A binder for this site on 3-oxoacyl-(acyl carrier protein) synthase faced a mixed chemical problem: aromatic and aliphatic side chains, which favor burial, lay among arginines and lysines, which are costly to take out of water.

Target sequence: MKPCFPTVPLSSASASNSPVSRWLSEFKEQDIVFDERHAAALSRLLPLLVCGEQSSQWVFYNEHQRGVRKEIELSVAVFEGIVADEKYHEQALDFVQQQLAAPSDIAKLKRRSQRFYMAFGHQDTLAEHFAQIACLDALVCRIMVSIEKSHLGVDHPFTLLCRMIKQDEARHVTLSKQHAITLGFDKSKWHELRQFVSEKLFALLNSERQAFEQIGVDLDWIFATKSTAQCQE

Starting minibinder, 77 residues: MIEELEKIIEEEAPVNSGIYVLFEVLQVAHGYDVDLEIMKPVYKYVEDLSDENDPEEVDKKLLELLRNVVKKLKAAQ

Backbone model:
Amino acid sequence: MKPCFPTVPLSSASASNSPVSRWLSEFKEQDIVFDERHAAALSRLLPLLVCGEQSSQWVFYNEHQRGVRKEIELSVAVFEGIVADEKYHEQALDFVQQQLAAPSDIAKLKRRSQRFYMAFGHQDTLAEHFAQIACLDALVCRIMVSIEKSHLGVDHPFTLLCRMIKQDEARHVTLSKQHAITLGFDKSKWHELRQFVSEKLFALLNSERQAFEQIGVDLDWIFATKSTAQCQE
Amino acid sequence: MIEELEKIIEEEAPVNSGIYVLFEVLQVAHGYDVDLEIMKPVYKYVEDLSDENDPEEVDKKLLELLRNVVKKLKAAQ
């Protein structure tokens, strides 16, 4: 199946210590069993998650190339590390997705995701882009926490995967925020940026609210609070 | 850069969706730090899209807008 975003050059294997690589080693030869209702819901959610990982790689690679051209070496190293982790996330999520029946309207789900990620592809400065990434990844952490605590069960292979993705995303939030501050991101703009990112992501995910509810994920909780302490657990 | 963009549009438009071709163009243009003002008509068009738009008409319009971007870039050389 064609990816949502152009494939980026792989530079990543030696740069990642993601726990998702260990999840892949443990589970890639196992059937992942869902009950029928959860399978139906996840068949709609997995395309959004996989597209998100593909978009993240594409965005970070674009910023990596801008950093190389502008000779900003610190930004280059941060982006290389994040892309390396995201490739493992995509691989693991795609493995789960391949065990689910594709919904008949999957092309529409992908187009929604593509439109959403266009909003993040044209930031004026590198500092603003890192700040945006930090805001987005903080929400991703909350999504992963919610799935970990979902009706799927704490020991289910997919909830274990989400826990491991959460660990990487929490680290990505810290790195991206710290780097944005280093590049001079105006601290007075954090609230407005968090609200912008939150509104856009909510609009995307709310279109599949029923699927989230079927697995016991409360979108209203995800978008009500932005405490980073909750992402780092 | 301009030759690379022309190649992408010529070769990818027949076999890929317009928004996928847009992302390939953005990848190259972003690497060269192309002025956002040149891309603005593309961003505005995509911003207004929804599930109600016909995907084939969207692809045609995006291709038109991308070709105009290349034309503007050539004029600015």
């Amino acid at each position: 199946m064609k990816p949502c975003f152009p494939t980026v050059p792989l530079s990543s294997a030696s740069a990642s210590n993601s726990p998702v690589s260990r999840w892949l080693s443990e589970f890639k030869e196992q059937d992942i069993v869902f009950d029928e209702r959860h399978a139906a819901a996840l068949s709609r959610l997995l395309p959004l998650l996989v597209c998100g990982e593909q978009s993240s790689q594409w965005v970070f690679y674009n910023e990596h190339q801008r950093g190389v051209r502008k000779e900003i070496e610190l930004s280059v190293a941060v982006f290389e590390g994040i892309v390396a982790d995201e490739k493992y996330h995509e691989q693991a999520l795609d493995f789960v997705q391949q065990q689910l029946a594709a919904p008949s309207d999957i092309a529409k789900l992908k187009r929604r995701s593509q439109r959403f990620y266009m909003a993040f592809g044209h930031q004026d400065t590198l500092a603003e882009h890192f700040a945006q990434i930090a805001c987005l990844d903080a929400l991703v952490c909350r999504i992963m926490v919610s799935i970990e605590k979902s009706h799927l069960g704490v020991d289910h292979p997919f909830t274990l995967l989400c826990r491991m993705i959460k660990q990487d995303e929490a680290r990505h939030v810290t790195l991206s925020k710290q780097h944005a501050i280093t590049l001079g991101f105006d601290k007075s703009k954090w609230h407005e940026l968090r609200q912008f990112v939150s509104e856009k992501l909510f609009a995307l995910l709310n279109s599949e609210r029923q699927a989230f509810e079927q697995i016991g994920v409360d979108l209203d909780w995800i978008f009500a609070t932005k405490s980073t302490a909750q992402c780092q657990e | 850069m301009i030759e690379e963009l022309e190649k992408i549009i010529e070769e990818e438009a027949p076999v890929n969706s317009g928004i996928y071709v847009l992302f390939e163009v953005l990848q190259v243009a972003h690497g060269y730090d192309v002025d956002l003002e040149i891309m603005k008509p593309v961003y505005k068009y995509v911003e207004d899209l929804s599930d109600e738009n016909d995907p084939e008409e969207v692809d045609k319009k995006l291709l038109e807008l991308l070709r105009n971007v290349v034309k503007k870039l050539k004029a600015a050389q």

The structures were computed, and every verdict on binding was a prediction from a modeled interface, not a measurement. Each round mutated the reference, meaning the best binder so far.

In round 1, alanine in place of Gly31, in the binder's second helix, was predicted to be helpful and entered the reference. Both residues made a backbone hydrogen bond to target Arg69, so the contacts did not explain the gain.

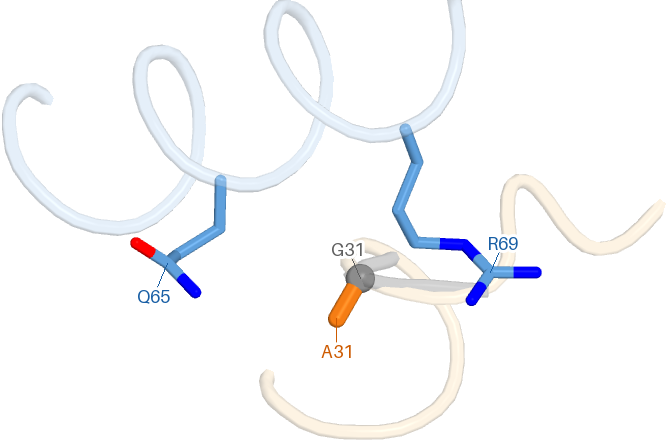
Alanine (orange) in place of Gly31 (gray), with target Gln65 and Arg69 in blue. In every panel, a dashed line is a polar contact in that particular model; some don't hold up in repeat predictions, and the text doesn't count them.

Round 2 put valine in place of Leu36, in the third helix, and predicted affinity was lower. Leucine had rested against target His122 and Gln123, whereas valine only grazed target Asp124, perhaps being too short to reach this loop properly. Leucine stayed.

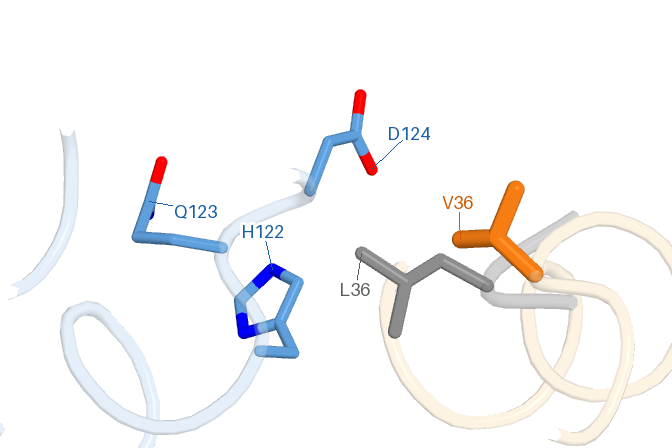
Valine in place of Leu36, with target His122, Gln123 and Asp124.

Isoleucine in place of Leu36, in round 3, was predicted to be harmless. It kept the contact with target His122, though not Gln123, suggesting that valine's problem had been size more than branching. The reference was unchanged.

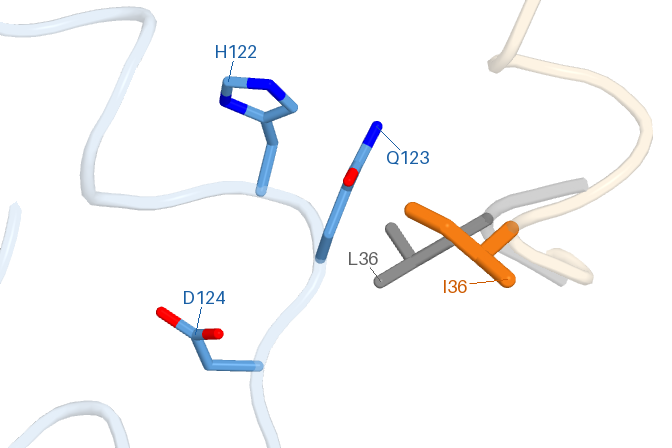
Isoleucine in place of Leu36, with target His122, Gln123 and Asp124.

Round 4 combined two loop mutations, tryptophan in place of Asn16 and glutamate in place of Ser50, and predicted affinity was far lower. Asn16 had hydrogen-bonded to target Lys2, and Ser50 had brushed target Arg115. The variant could not be placed reliably on the target, so it was dropped with neither mutation singled out.

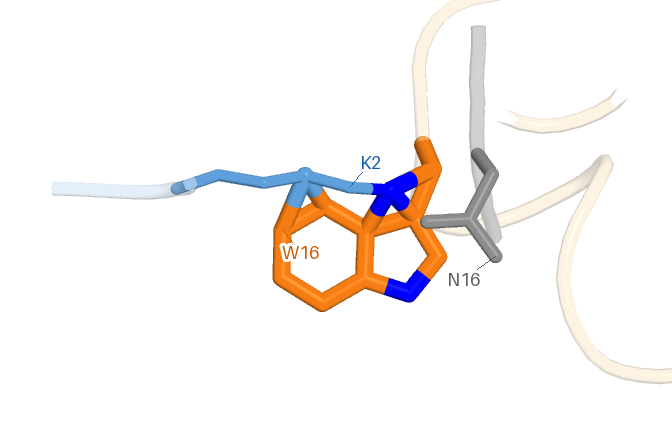
Tryptophan in place of Asn16, with target Lys2.

In round 5, glutamate in place of Asn16 and histidine in place of Glu24 gave higher predicted affinity. Glu16 only skimmed target Lys2, but the backbone of binder Val15 picked up a hydrogen bond to that lysine. On the second helix, His24 kept glutamate's contact with target Pro6 and added target Trp58, plausibly because a flat imidazole sits well against an indole. Nearby, binder Phe23 exchanged target Gln114 for Ser55, binder Gln27 moved its hydrogen bond from target Trp58 to Asn62, and binder Leu26 left the tryptophan. The credit could not be divided, and both mutations were carried forward.

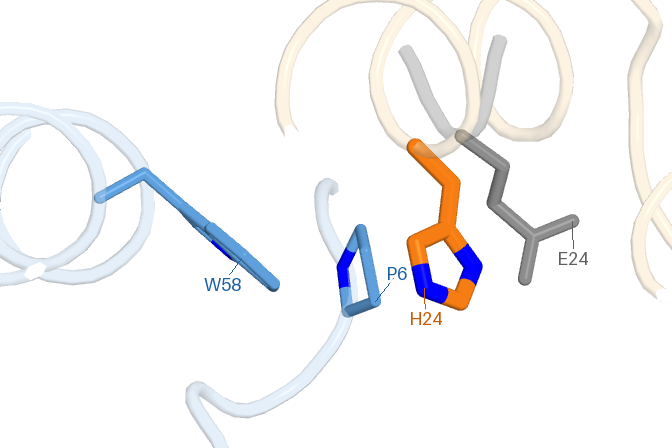
Histidine in place of Glu24, with target Pro6 and Trp58.

Asparagine in place of the loop residue Asp51, in round 6, was predicted to be very harmful. Aspartate had touched target Lys108 and formed salt bridges with target Arg112 and Arg115. Asparagine managed only a hydrogen bond to Arg115, and a new backbone hydrogen bond between binder Pro55 and target Arg111 did not compensate. Because the two side chains are nearly the same shape, the lost charge was the likely cause. Asp51 stayed.

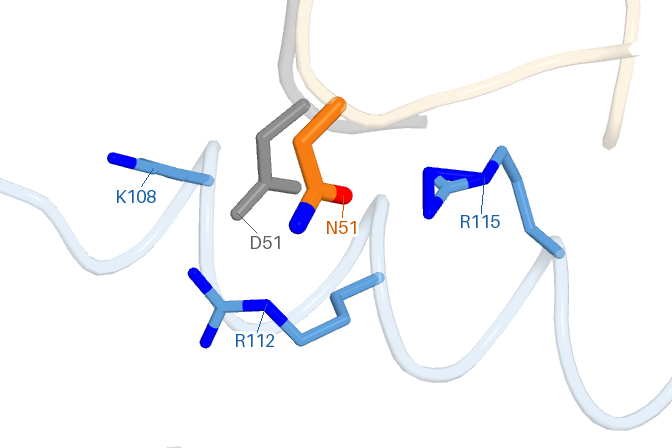
Asparagine in place of Asp51, with target Lys108, Arg112 and Arg115.

Round 7 put glycine back in place of Ala31, and predicted affinity was higher, making this the reference. The backbone hydrogen bond to target Arg69 persisted, and binder Tyr43 gained contact with target Met118. Opposite mutations had now each been favored in different backgrounds, so neither residue seemed inherently better here.

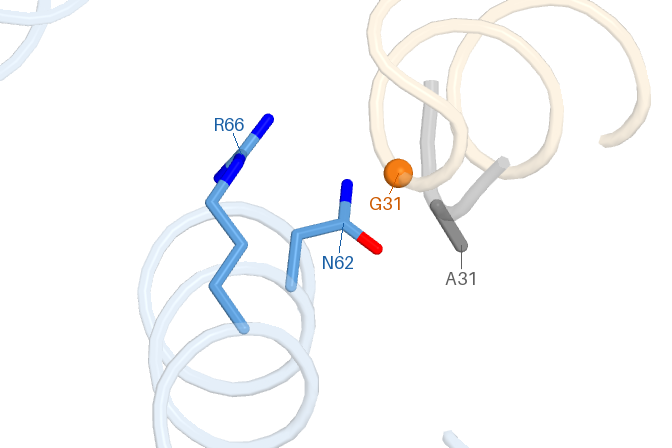
Glycine in place of Ala31, with target Asn62 and Arg66.

With asparagine in place of His24 and glutamine in place of Glu47, round 8 had far lower predicted affinity and was set aside. Asn24 reached target Pro6 but not Trp58, which also lost its contact with binder Val28. On the third helix, Glu47 had lain against target His122 and hydrogen-bonded to it, whereas glutamine merely brushed target Ala119. Either mutation could have been responsible.

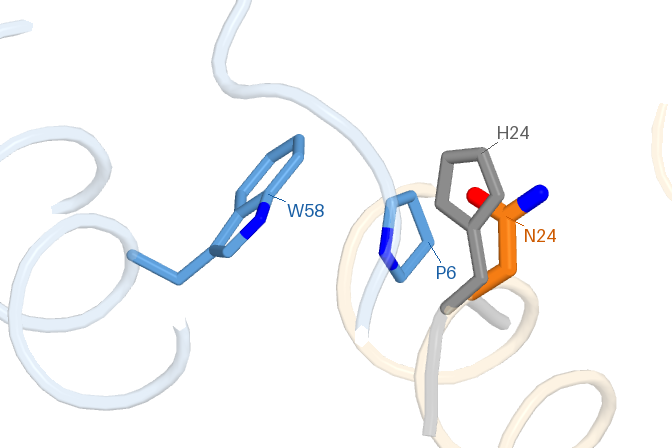
Asparagine in place of His24, with target Pro6 and Trp58.

Round 9 tried isoleucine in place of Leu36 in the newer background, and predicted affinity was about the same. Leucine by now made only glancing contact with target Gln123 and Asp124. Isoleucine met target His122, as did binder Lys40, while binder Val46 lost target Met118. The exchange looked even, and leucine remained.

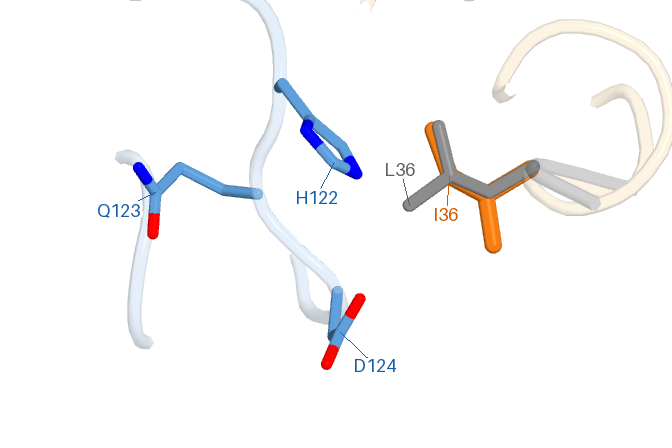
Isoleucine in place of Leu36, beside target His122, Gln123 and Asp124.

Threonine in place of Asp48, on the third helix, was predicted to be harmless in round 10 and was not adopted. Neither residue had a lasting partner on the target, which probably made this charge dispensable.

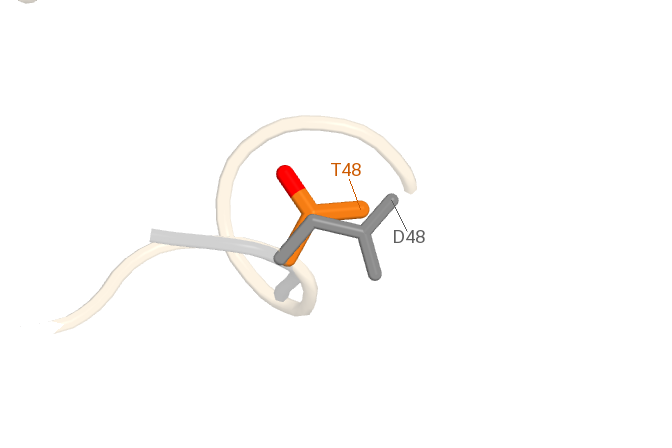
Threonine in place of Asp48, with no target residue near enough to draw.

Round 11 placed two mutations on the second helix, aspartate in place of His24 and lysine in place of His30, and predicted affinity was far lower. Asp24 held target Pro6 but lost Trp58. Lys30 gave up a backbone hydrogen bond to target Arg66 for a salt bridge with target Glu63 and a hydrogen bond to the backbone of target Gly121. Binder Val15 also released target Lys2. The new polar contacts apparently could not cover the losses, and the reference stood.

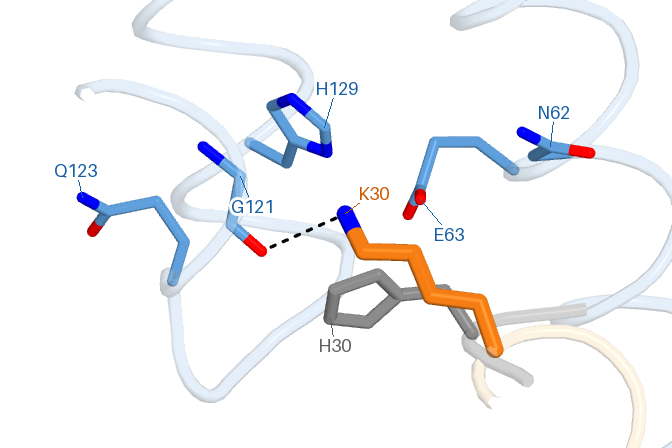
Lysine in place of His30, with target Asn62, Glu63, Gly121, Gln123 and His129.

In round 12, tyrosine in place of Asp33 and leucine in place of Pro55 were together predicted to be very harmful. From its loop, Asp33 had formed salt bridges with target Arg66 and Arg69, whereas tyrosine simply leaned on Arg66. On the fourth helix, leucine touched target Arg111 as proline had. The missing carboxylate was the likelier explanation, although replacing proline might also have altered the backbone. Neither mutation was kept.

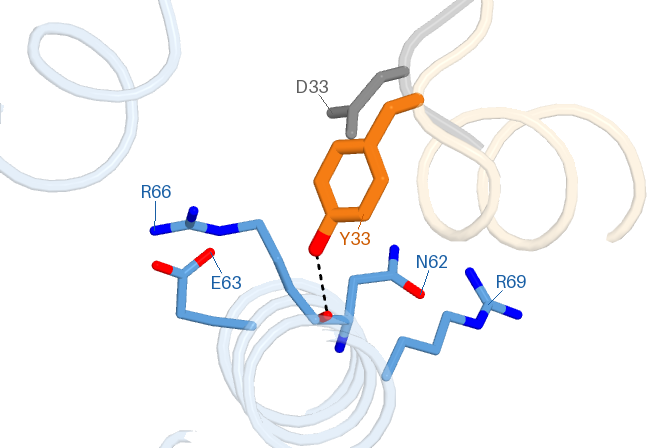
Tyrosine in place of Asp33, with target Asn62, Glu63, Arg66 and Arg69.

Round 13 paired tyrosine in place of Val15 with threonine in place of Asp51, and predicted affinity was far lower. Tyr15 preserved its loop's backbone hydrogen bond to target Lys2, but Thr51 lost both salt bridges and scarcely reached target Arg115. The salt bridge from binder Asp59 to target Arg111 went too. This agreed with round 6, though the tyrosine could have contributed, and the pair was dropped.

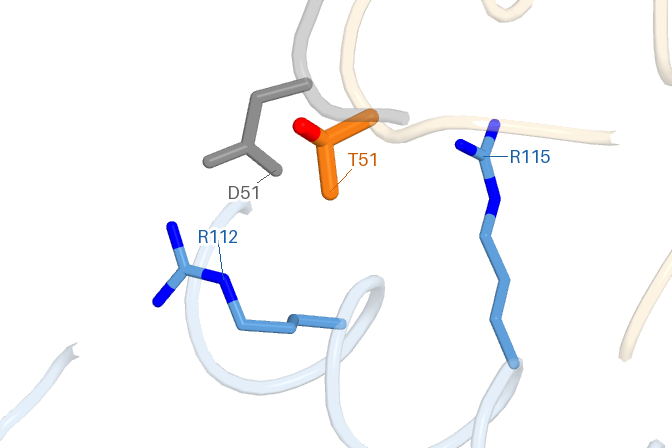
Threonine in place of Asp51, with target Arg112 and Arg115.

Phenylalanine in place of Tyr20, on the second helix, was predicted to be harmless in round 14. Both rings lay against target Cys4, Phe5 and Pro6, suggesting that the hydroxyl added little. The reference retained tyrosine.

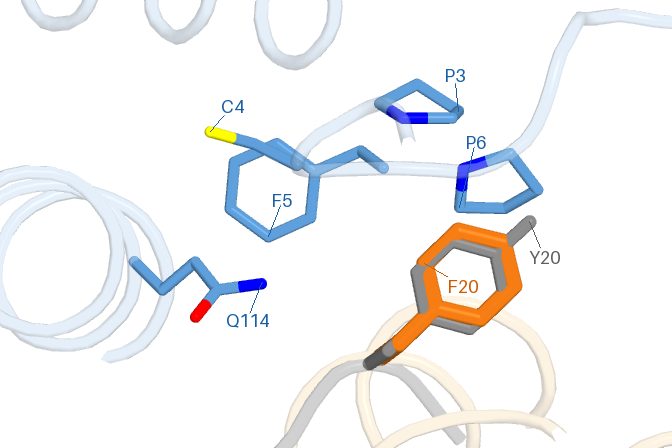
Phenylalanine in place of Tyr20, with target Pro3, Cys4, Phe5, Pro6 and Gln114.

In round 15, leucine in place of His24 was predicted to be very harmful. Leucine touched target Pro6 but missed Trp58. Binder Val28 also lost that tryptophan, and binder His30 and Asp33 lost their polar links to target Arg66. This single mutation isolated position 24 and suggested that hydrophobicity could not substitute for the ring, so histidine stayed.

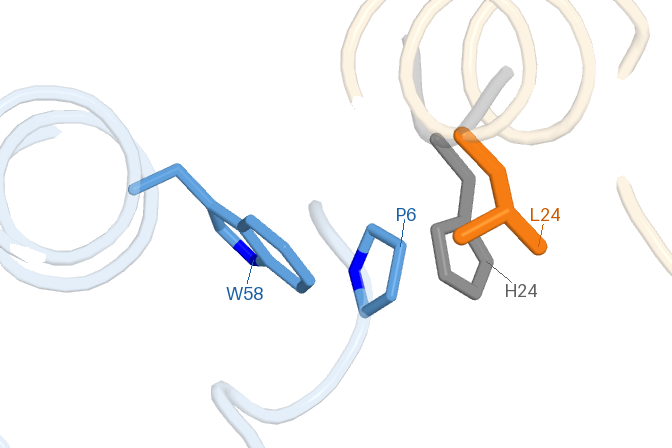
Leucine in place of His24, with target Pro6 and Trp58.

The best design was the reference from round 7, with far higher predicted affinity than the start and a confidently modeled interface. It differed from the start only by histidine in place of Glu24 and glutamate in place of Asn16, the latter forming a salt bridge with target Lys2 in the final model.

Final sequence: MIEELEKIIEEEAPVESGIYVLFHVLQVAHGYDVDLEIMKPVYKYVEDLSDENDPEEVDKKLLELLRNVVKKLKAAQ

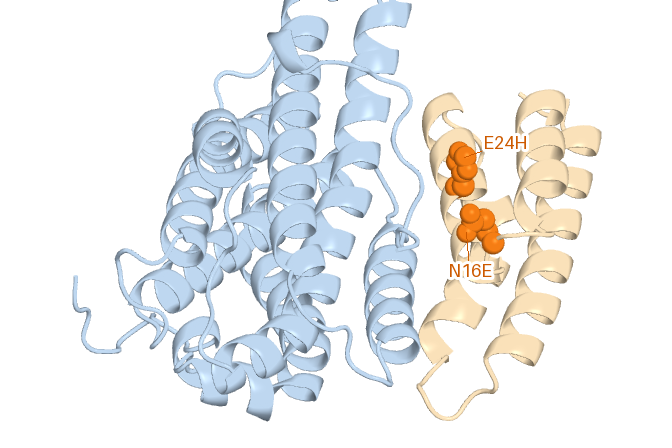
The final complex, with the target pale blue, the binder pale orange and side chains that differ from the start as orange spheres.

The predictions favored a helix of rings and nonpolar side chains, flanked by acids. Binder Tyr20, Leu22, Phe23, His24 and Leu26 covered the target's Cys4 to Pro6 stretch, Trp58 and Met118, though only positions 20 and 24 among these were varied. Position 20 accepted tyrosine or phenylalanine, while position 24 preferred histidine, the only residue tried there that reached Trp58. Around this center, binder Asp51 paired with target Arg112 and Arg115, and binder Asp33, on less direct evidence, seemed important for target Arg66 and Arg69. Binder Glu16, Glu47 and Asp59 added polar contacts, position 36 took leucine or isoleucine, and position 48 tolerated losing its charge. The predictions argued against neutralizing the arginine-facing aspartates, removing the ring at position 24, or shortening position 36 to valine.